# Redesigning a minibinder against a DUF424 family protein

The target is a DUF424 family protein from Desulfurococcaceae.

Target sequence: MGSRVRVYVKRYEVQGEVVVAACDEDVLGLRLVDQEANVVLDIDPRFYKGDLVDIEKAVEVLSNATIGNIAGENIVRIAIDRGLVHPEAVLRVKGVPVAMFTRI

Starting binder sequence: PTFDLSGNKELRARLGKAVLAVDPNFDPENEAYGLIVELYENEGEVIVAYSVVFPPKGDVEKATLSLLVEFKRILKEEAKKVLAAERAAQ

All structures and binding outcomes here are computed predictions, not measurements.

## Design 1: Glu45 to Lys

Consider Glu45 to Lys in the binder: it is predicted to leave binding about unchanged. This second-strand residue trades a salt bridge with target Arg103 for packing against it, despite their like charges. The bridge seems dispensable. The starting binder remains the incumbent, the best design so far, from which each new design is made.

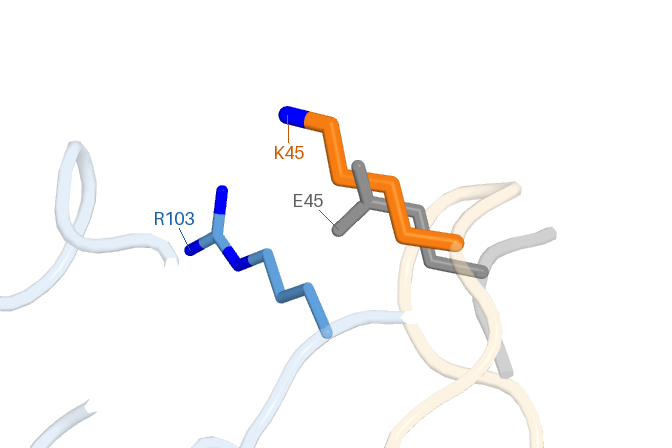
Glu45 to Lys beside target Arg103, with the old side chain gray, the new one orange and target residues blue. Dashes in these pictures mark polar contacts in a single prediction; some don't hold up in repeat predictions, and the text doesn't count them.

## Design 2: Ile47 to Ala and Tyr50 to Arg

Under Ile47 to Ala and Tyr50 to Arg, predicted binding is strongly disfavoured. On the second strand, Ile47 only grazes the target, but Tyr50 makes a backbone hydrogen bond with target Met100 and packs against Met100, Phe101 and Thr102. Arg50 loses these contacts. A charge may suit this largely nonpolar surface poorly, though neither mutation is tested alone.

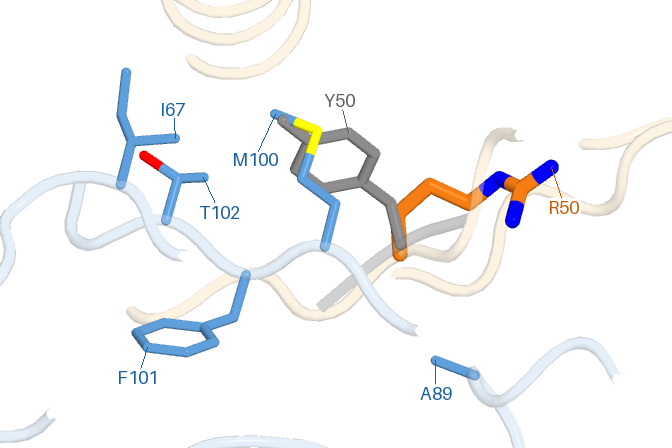
Tyr50 to Arg with target Met100, Phe101 and Thr102.

## Design 3: Leu68 to Ile and Lys72 to Arg

Given Leu68 to Ile and Lys72 to Arg, the design is expected to roughly equal the incumbent, which stays. Both mutations conserve the chemistry of the second helix. Ile68 still meets target Phe47 and Ile67, and Arg72 keeps the salt bridge to target Glu17.

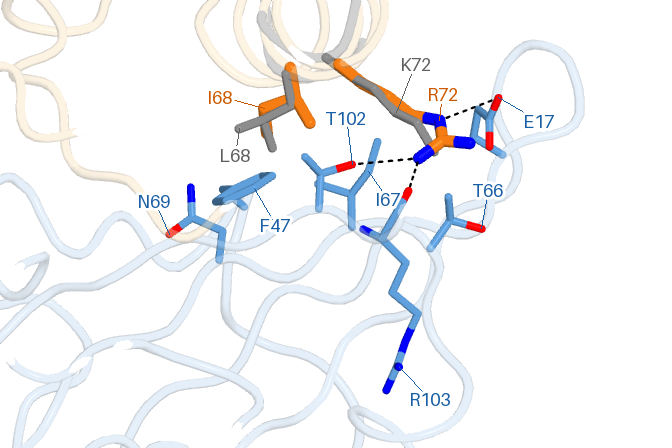
Leu68 to Ile and Lys72 to Arg with target Glu17, Phe47 and Ile67.

## Design 4: Ala49 to Leu

With Ala49 to Leu, predicted binding goes down. Ala49, on the second strand, rests against target Val85 and His86, whereas Leu49 meets target Leu91 and the binder shifts. The branched side chain may fit the original site badly.

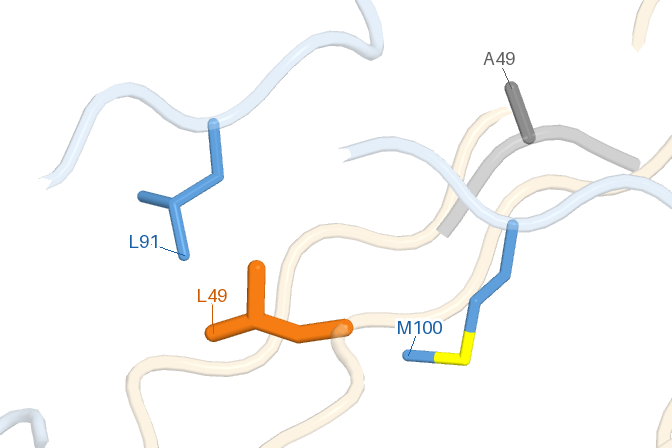
Ala49 to Leu with target Leu91 and Met100, the old binder laid onto the new pose.

## Design 5: Ala49 to Leu and Val69 to Ala

Take Ala49 to Leu with Val69 to Ala: the pair greatly hurts predicted binding. Leu49 exchanges target His86 for Ala89, while trimming Val69 on the second helix removes packing against target Val14 and Gln15. The drop exceeds that for Leu49 alone, suggesting that this packing matters.

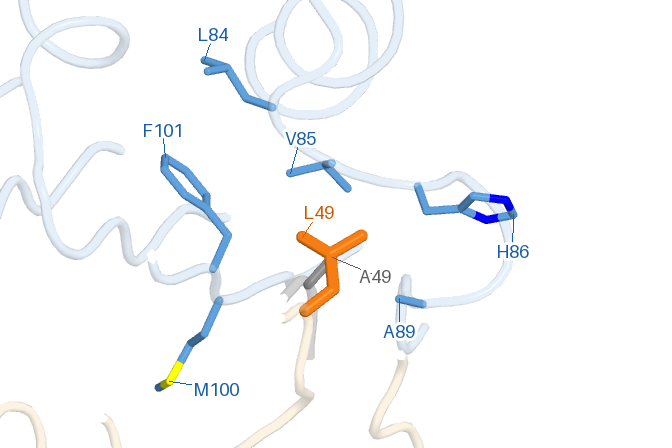
Ala49 to Leu with target Val85, His86 and Ala89.

## Design 6: Gly58 to Arg and Lys72 to Met

Under Gly58 to Arg and Lys72 to Met, the modelled interaction is heavily disfavoured. Met72 preserves the lysine's packing but loses its salt bridge to target Glu17 and its hydrogen bond to the backbone of target Arg103. Arg58 finds no lasting partner, and nearby binder Val60 leaves target Asp44 and Arg46. Losing either the lysine's charge or the loop's flexible glycine could be responsible.

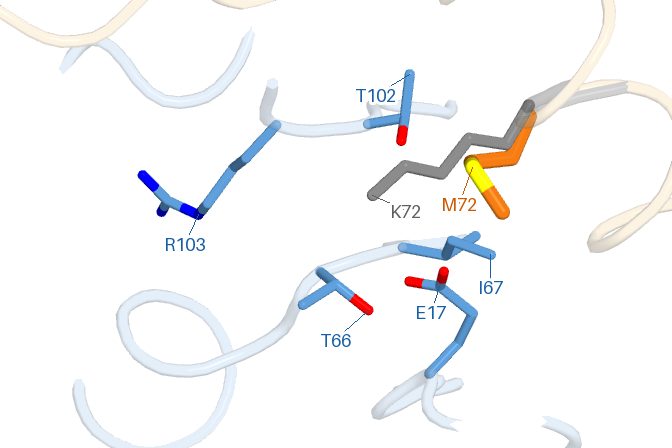
Lys72 to Met with target Glu17, Ile67 and Arg103.

## Design 7: Glu38 to Gln

Given Glu38 to Gln, binding is expected to be level with that of the incumbent, which is retained. Either side chain packs from the first strand against target His86, Glu88 and Ala89, so the charge appears unimportant.

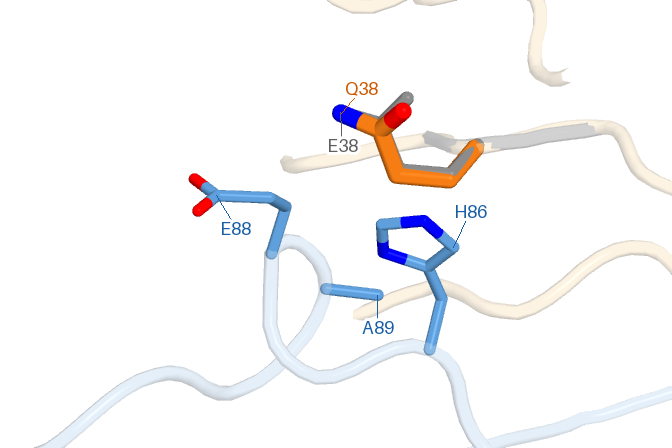
Glu38 to Gln with target His86, Glu88 and Ala89.

## Design 8: Lys80 to Glu

With Lys80 to Glu, predicted binding stays put, as does the incumbent. Neither residue at this second-helix position holds a contact with the target, which probably explains why the charge reversal is tolerated.

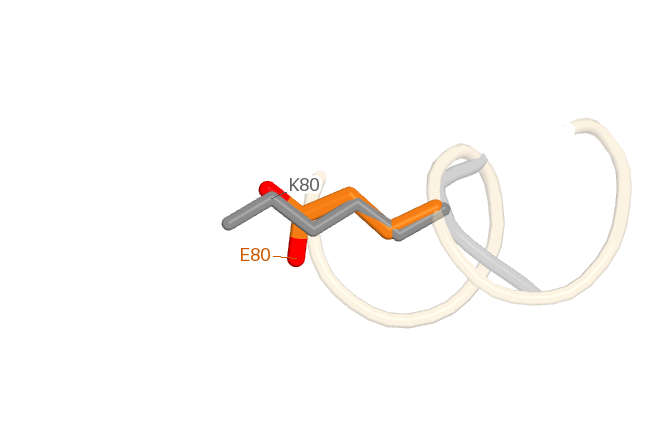
Lys80 to Glu, with no target residue near enough to draw.

## Design 9: Gly34 to Met and Tyr50 to Ile

Turn to Gly34 to Met with Tyr50 to Ile: together they hurt predicted binding. Met34 adds packing from a loop onto target Leu91. Ile50 keeps the backbone bond to target Met100 but no longer reaches Phe101 or Thr102. The missing ring is a plausible cause, although the loop mutation may contribute.

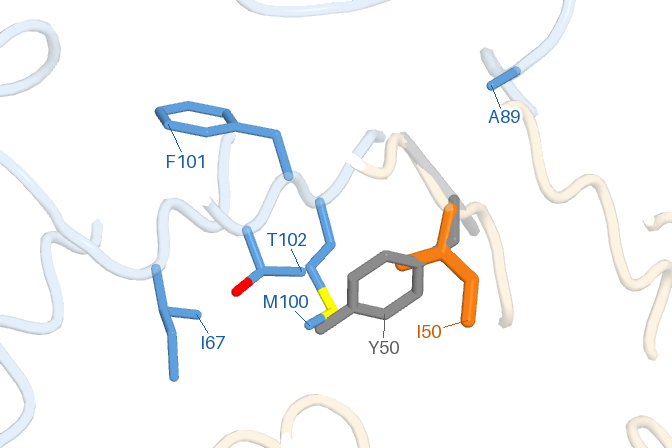
Tyr50 to Ile with target Met100, Phe101 and Thr102.

## Design 10: Ala49 to Phe

Under Ala49 to Phe, predicted binding is favoured, and this design becomes the incumbent. Phe49 retains the contacts with target Val85 and His86 and adds Leu84 and Phe101. A flat ring apparently fits where branched leucine does not, so shape may count for more than size.

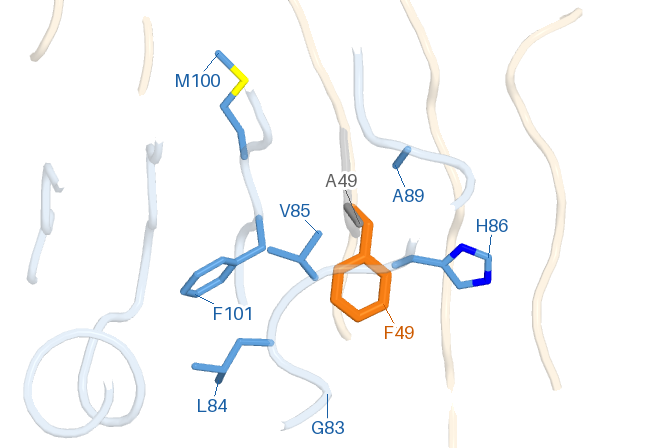
Ala49 to Phe with target Leu84, Val85, His86 and Phe101.

## Design 11: Tyr33 to Gln

Given Tyr33 to Gln, the design is expected to surpass the incumbent in binding, and Gln33 is carried forward with Phe49. Tyr33, in a loop, has no stable target contact, whereas Gln33 lies against target Val39. Binder Asn30 also gains a hydrogen bond to the backbone of target Ala37, suggesting that the loop settles closer.

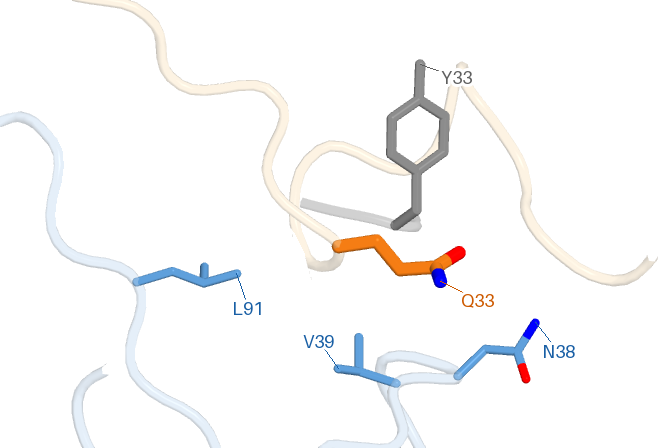
Tyr33 to Gln with target Asn38, Val39 and Leu91.

## Design 12: Val53 to Asp

With Val53 to Asp, computed binding falls sharply. Val53, on the second strand, sits among target Val39, Leu41 and Leu91. Asp53 hydrogen-bonds to the backbone of target Val40 but abandons both leucines. That bond probably cannot repay the cost of placing a charge in a hydrophobic patch.

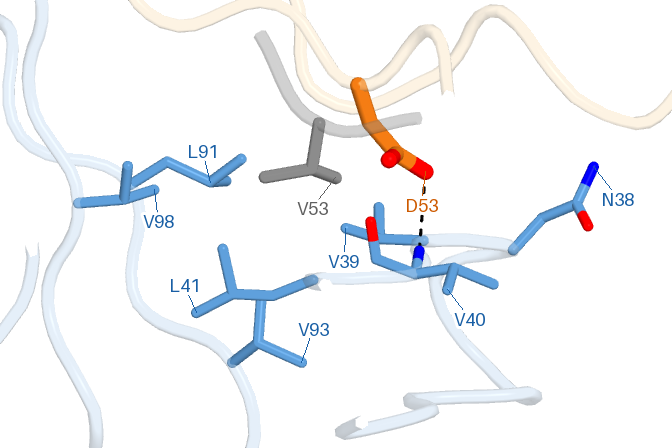
Val53 to Asp with target Val39, Val40, Leu41 and Leu91.

## Design 13: Leu68 to Met

Now consider Leu68 to Met: it hurts predicted binding. The helix side chain keeps target Ile67 but exchanges Phe47 for the polar Asn69. A compact, branched residue may fill this space better than a long, flexible one.

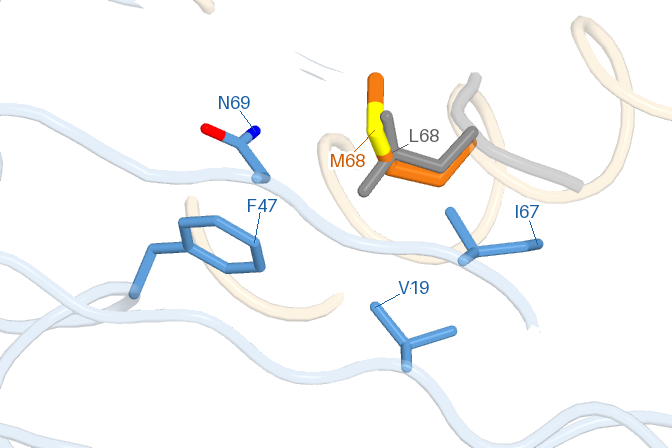
Leu68 to Met with target Phe47, Ile67 and Asn69.

## Design 14: Gln33 to Phe

Under Gln33 to Phe, the modelled interaction is disfavoured. Phe33 keeps target Val39 and adds Leu91, so the contacts do not explain the loss. Both aromatic residues seen at this loop position fare worse than glutamine.

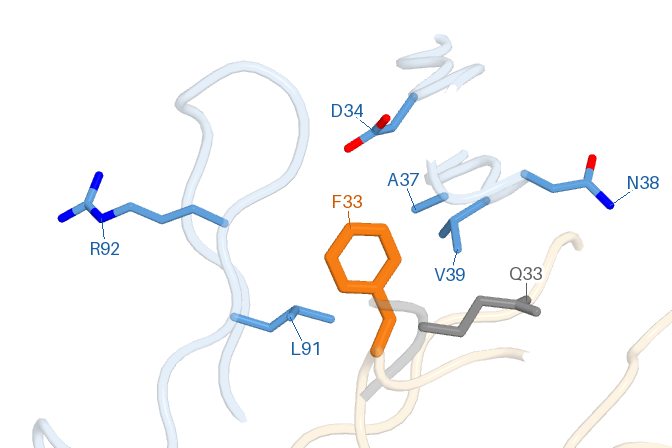
Gln33 to Phe with target Val39 and Leu91.

## Design 15: Ile47 to Thr and Ser51 to His

Given Ile47 to Thr and Ser51 to His, the design is expected to fall far short of the incumbent. Thr47 gives up the incumbent's packing against target Arg103. His51 touches target Leu91 but loses the serine's hydrogen bond to the backbone of target Ala89. Histidine may crowd the second strand, though the two effects cannot be separated.

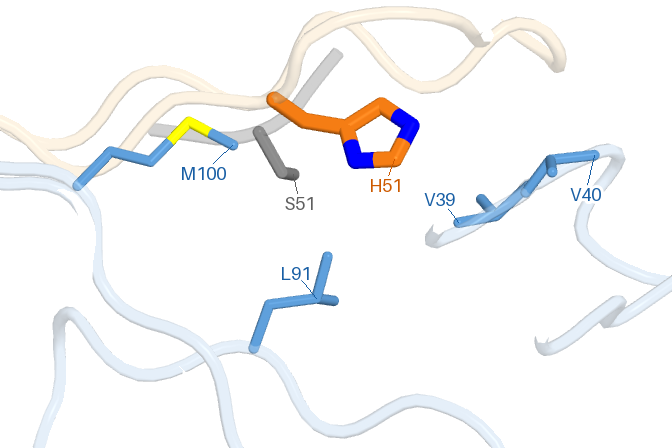
Ser51 to His with target Leu91 and Met100, the old binder laid onto the new pose.

## Design 16: Phe49 to Ser and Pro55 to Lys

With Phe49 to Ser and Pro55 to Lys, predicted binding goes up, and both join Gln33 in the new incumbent. Ser49 gives up target Leu84 and Phe101 but hydrogen-bonds to the backbone of target His86. At loop position 55, packing against target Val40 gives way to a salt bridge with target Asp42, despite the like charge of target Arg31 nearby. Either new polar contact could contribute.

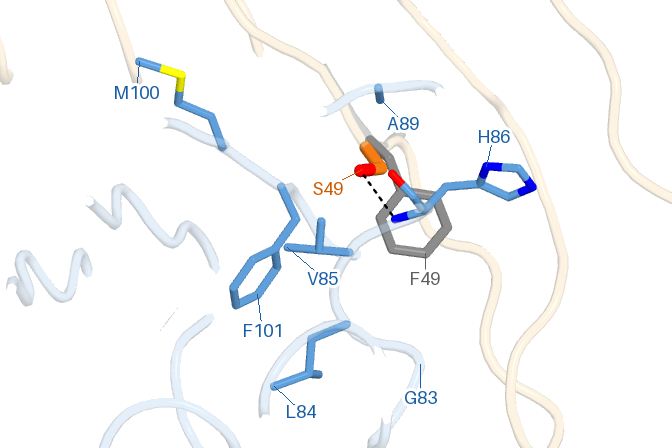
Phe49 to Ser with target Leu84, Val85, His86 and Phe101.

## Design 17: Ser49 to Ala

Take Ser49 to Ala: it makes little difference to predicted binding, so Ser49 stays. Alanine still packs against target Val85 and His86, and the lost hydrogen bond seems inessential. This hints that Lys55 matters in the preceding gain, although it is never introduced alone.

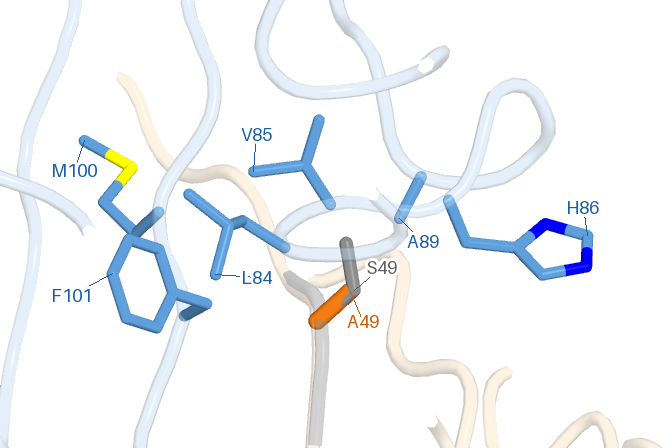
Ser49 to Ala with target Val85 and His86.

## Design 18: Tyr40 to Met and Ser49 to Ala

Under Tyr40 to Met and Ser49 to Ala, predicted binding is essentially unaffected, and the incumbent stands. Tyr40, on the first strand, hydrogen-bonds to the target backbone from Gly83 to His86, while Met40 simply packs against target Val85 and His86. Nonpolar contact may compensate for those bonds.

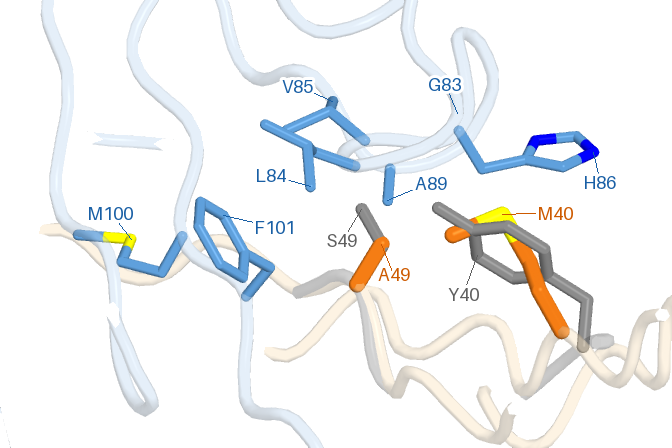
Tyr40 to Met and Ser49 to Ala with target Gly83, Leu84, Val85 and His86.

## The final binder: Tyr33 to Gln, Ala49 to Ser and Pro55 to Lys

Design 16 is the best overall. It is predicted to bind far better than the starting binder, and its interface is modelled with confidence.

Final sequence: PTFDLSGNKELRARLGKAVLAVDPNFDPENEAQGLIVELYENEGEVIVSYSVVFKPKGDVEKATLSLLVEFKRILKEEAKKVLAAERAAQ

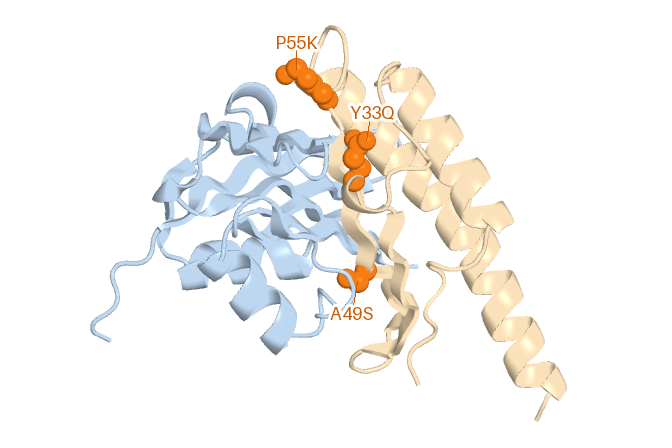
The final complex, with the target pale blue, the binder pale orange and the side chains that differ from the start as orange spheres.

## What this target wants from a binder

The predictions favour a binder strand that pairs, through the backbones of Val46, Val48 and Tyr50, with target Ile104, Thr102 and Met100. Along it they favour a hydrophobic residue at 53 and, judging from paired mutations, an aromatic ring at 50 and a small polar residue at 51. Position 49 accepts Ala, Ser or Phe.

On the binder's second helix, the favoured designs keep branched hydrophobic residues at 68 and 69 and a positive charge at 72, facing target Glu17. In the loops, the best carries Gln33, along with Lys55 opposite target Asp42. Binder positions 38, 40, 45 and 80 tolerate the substitutions tried.

The predictions argue against Asp53, Leu49, Met68 and an aromatic residue at 33 and, less certainly, against removing the ring at 50 or the charge at 72.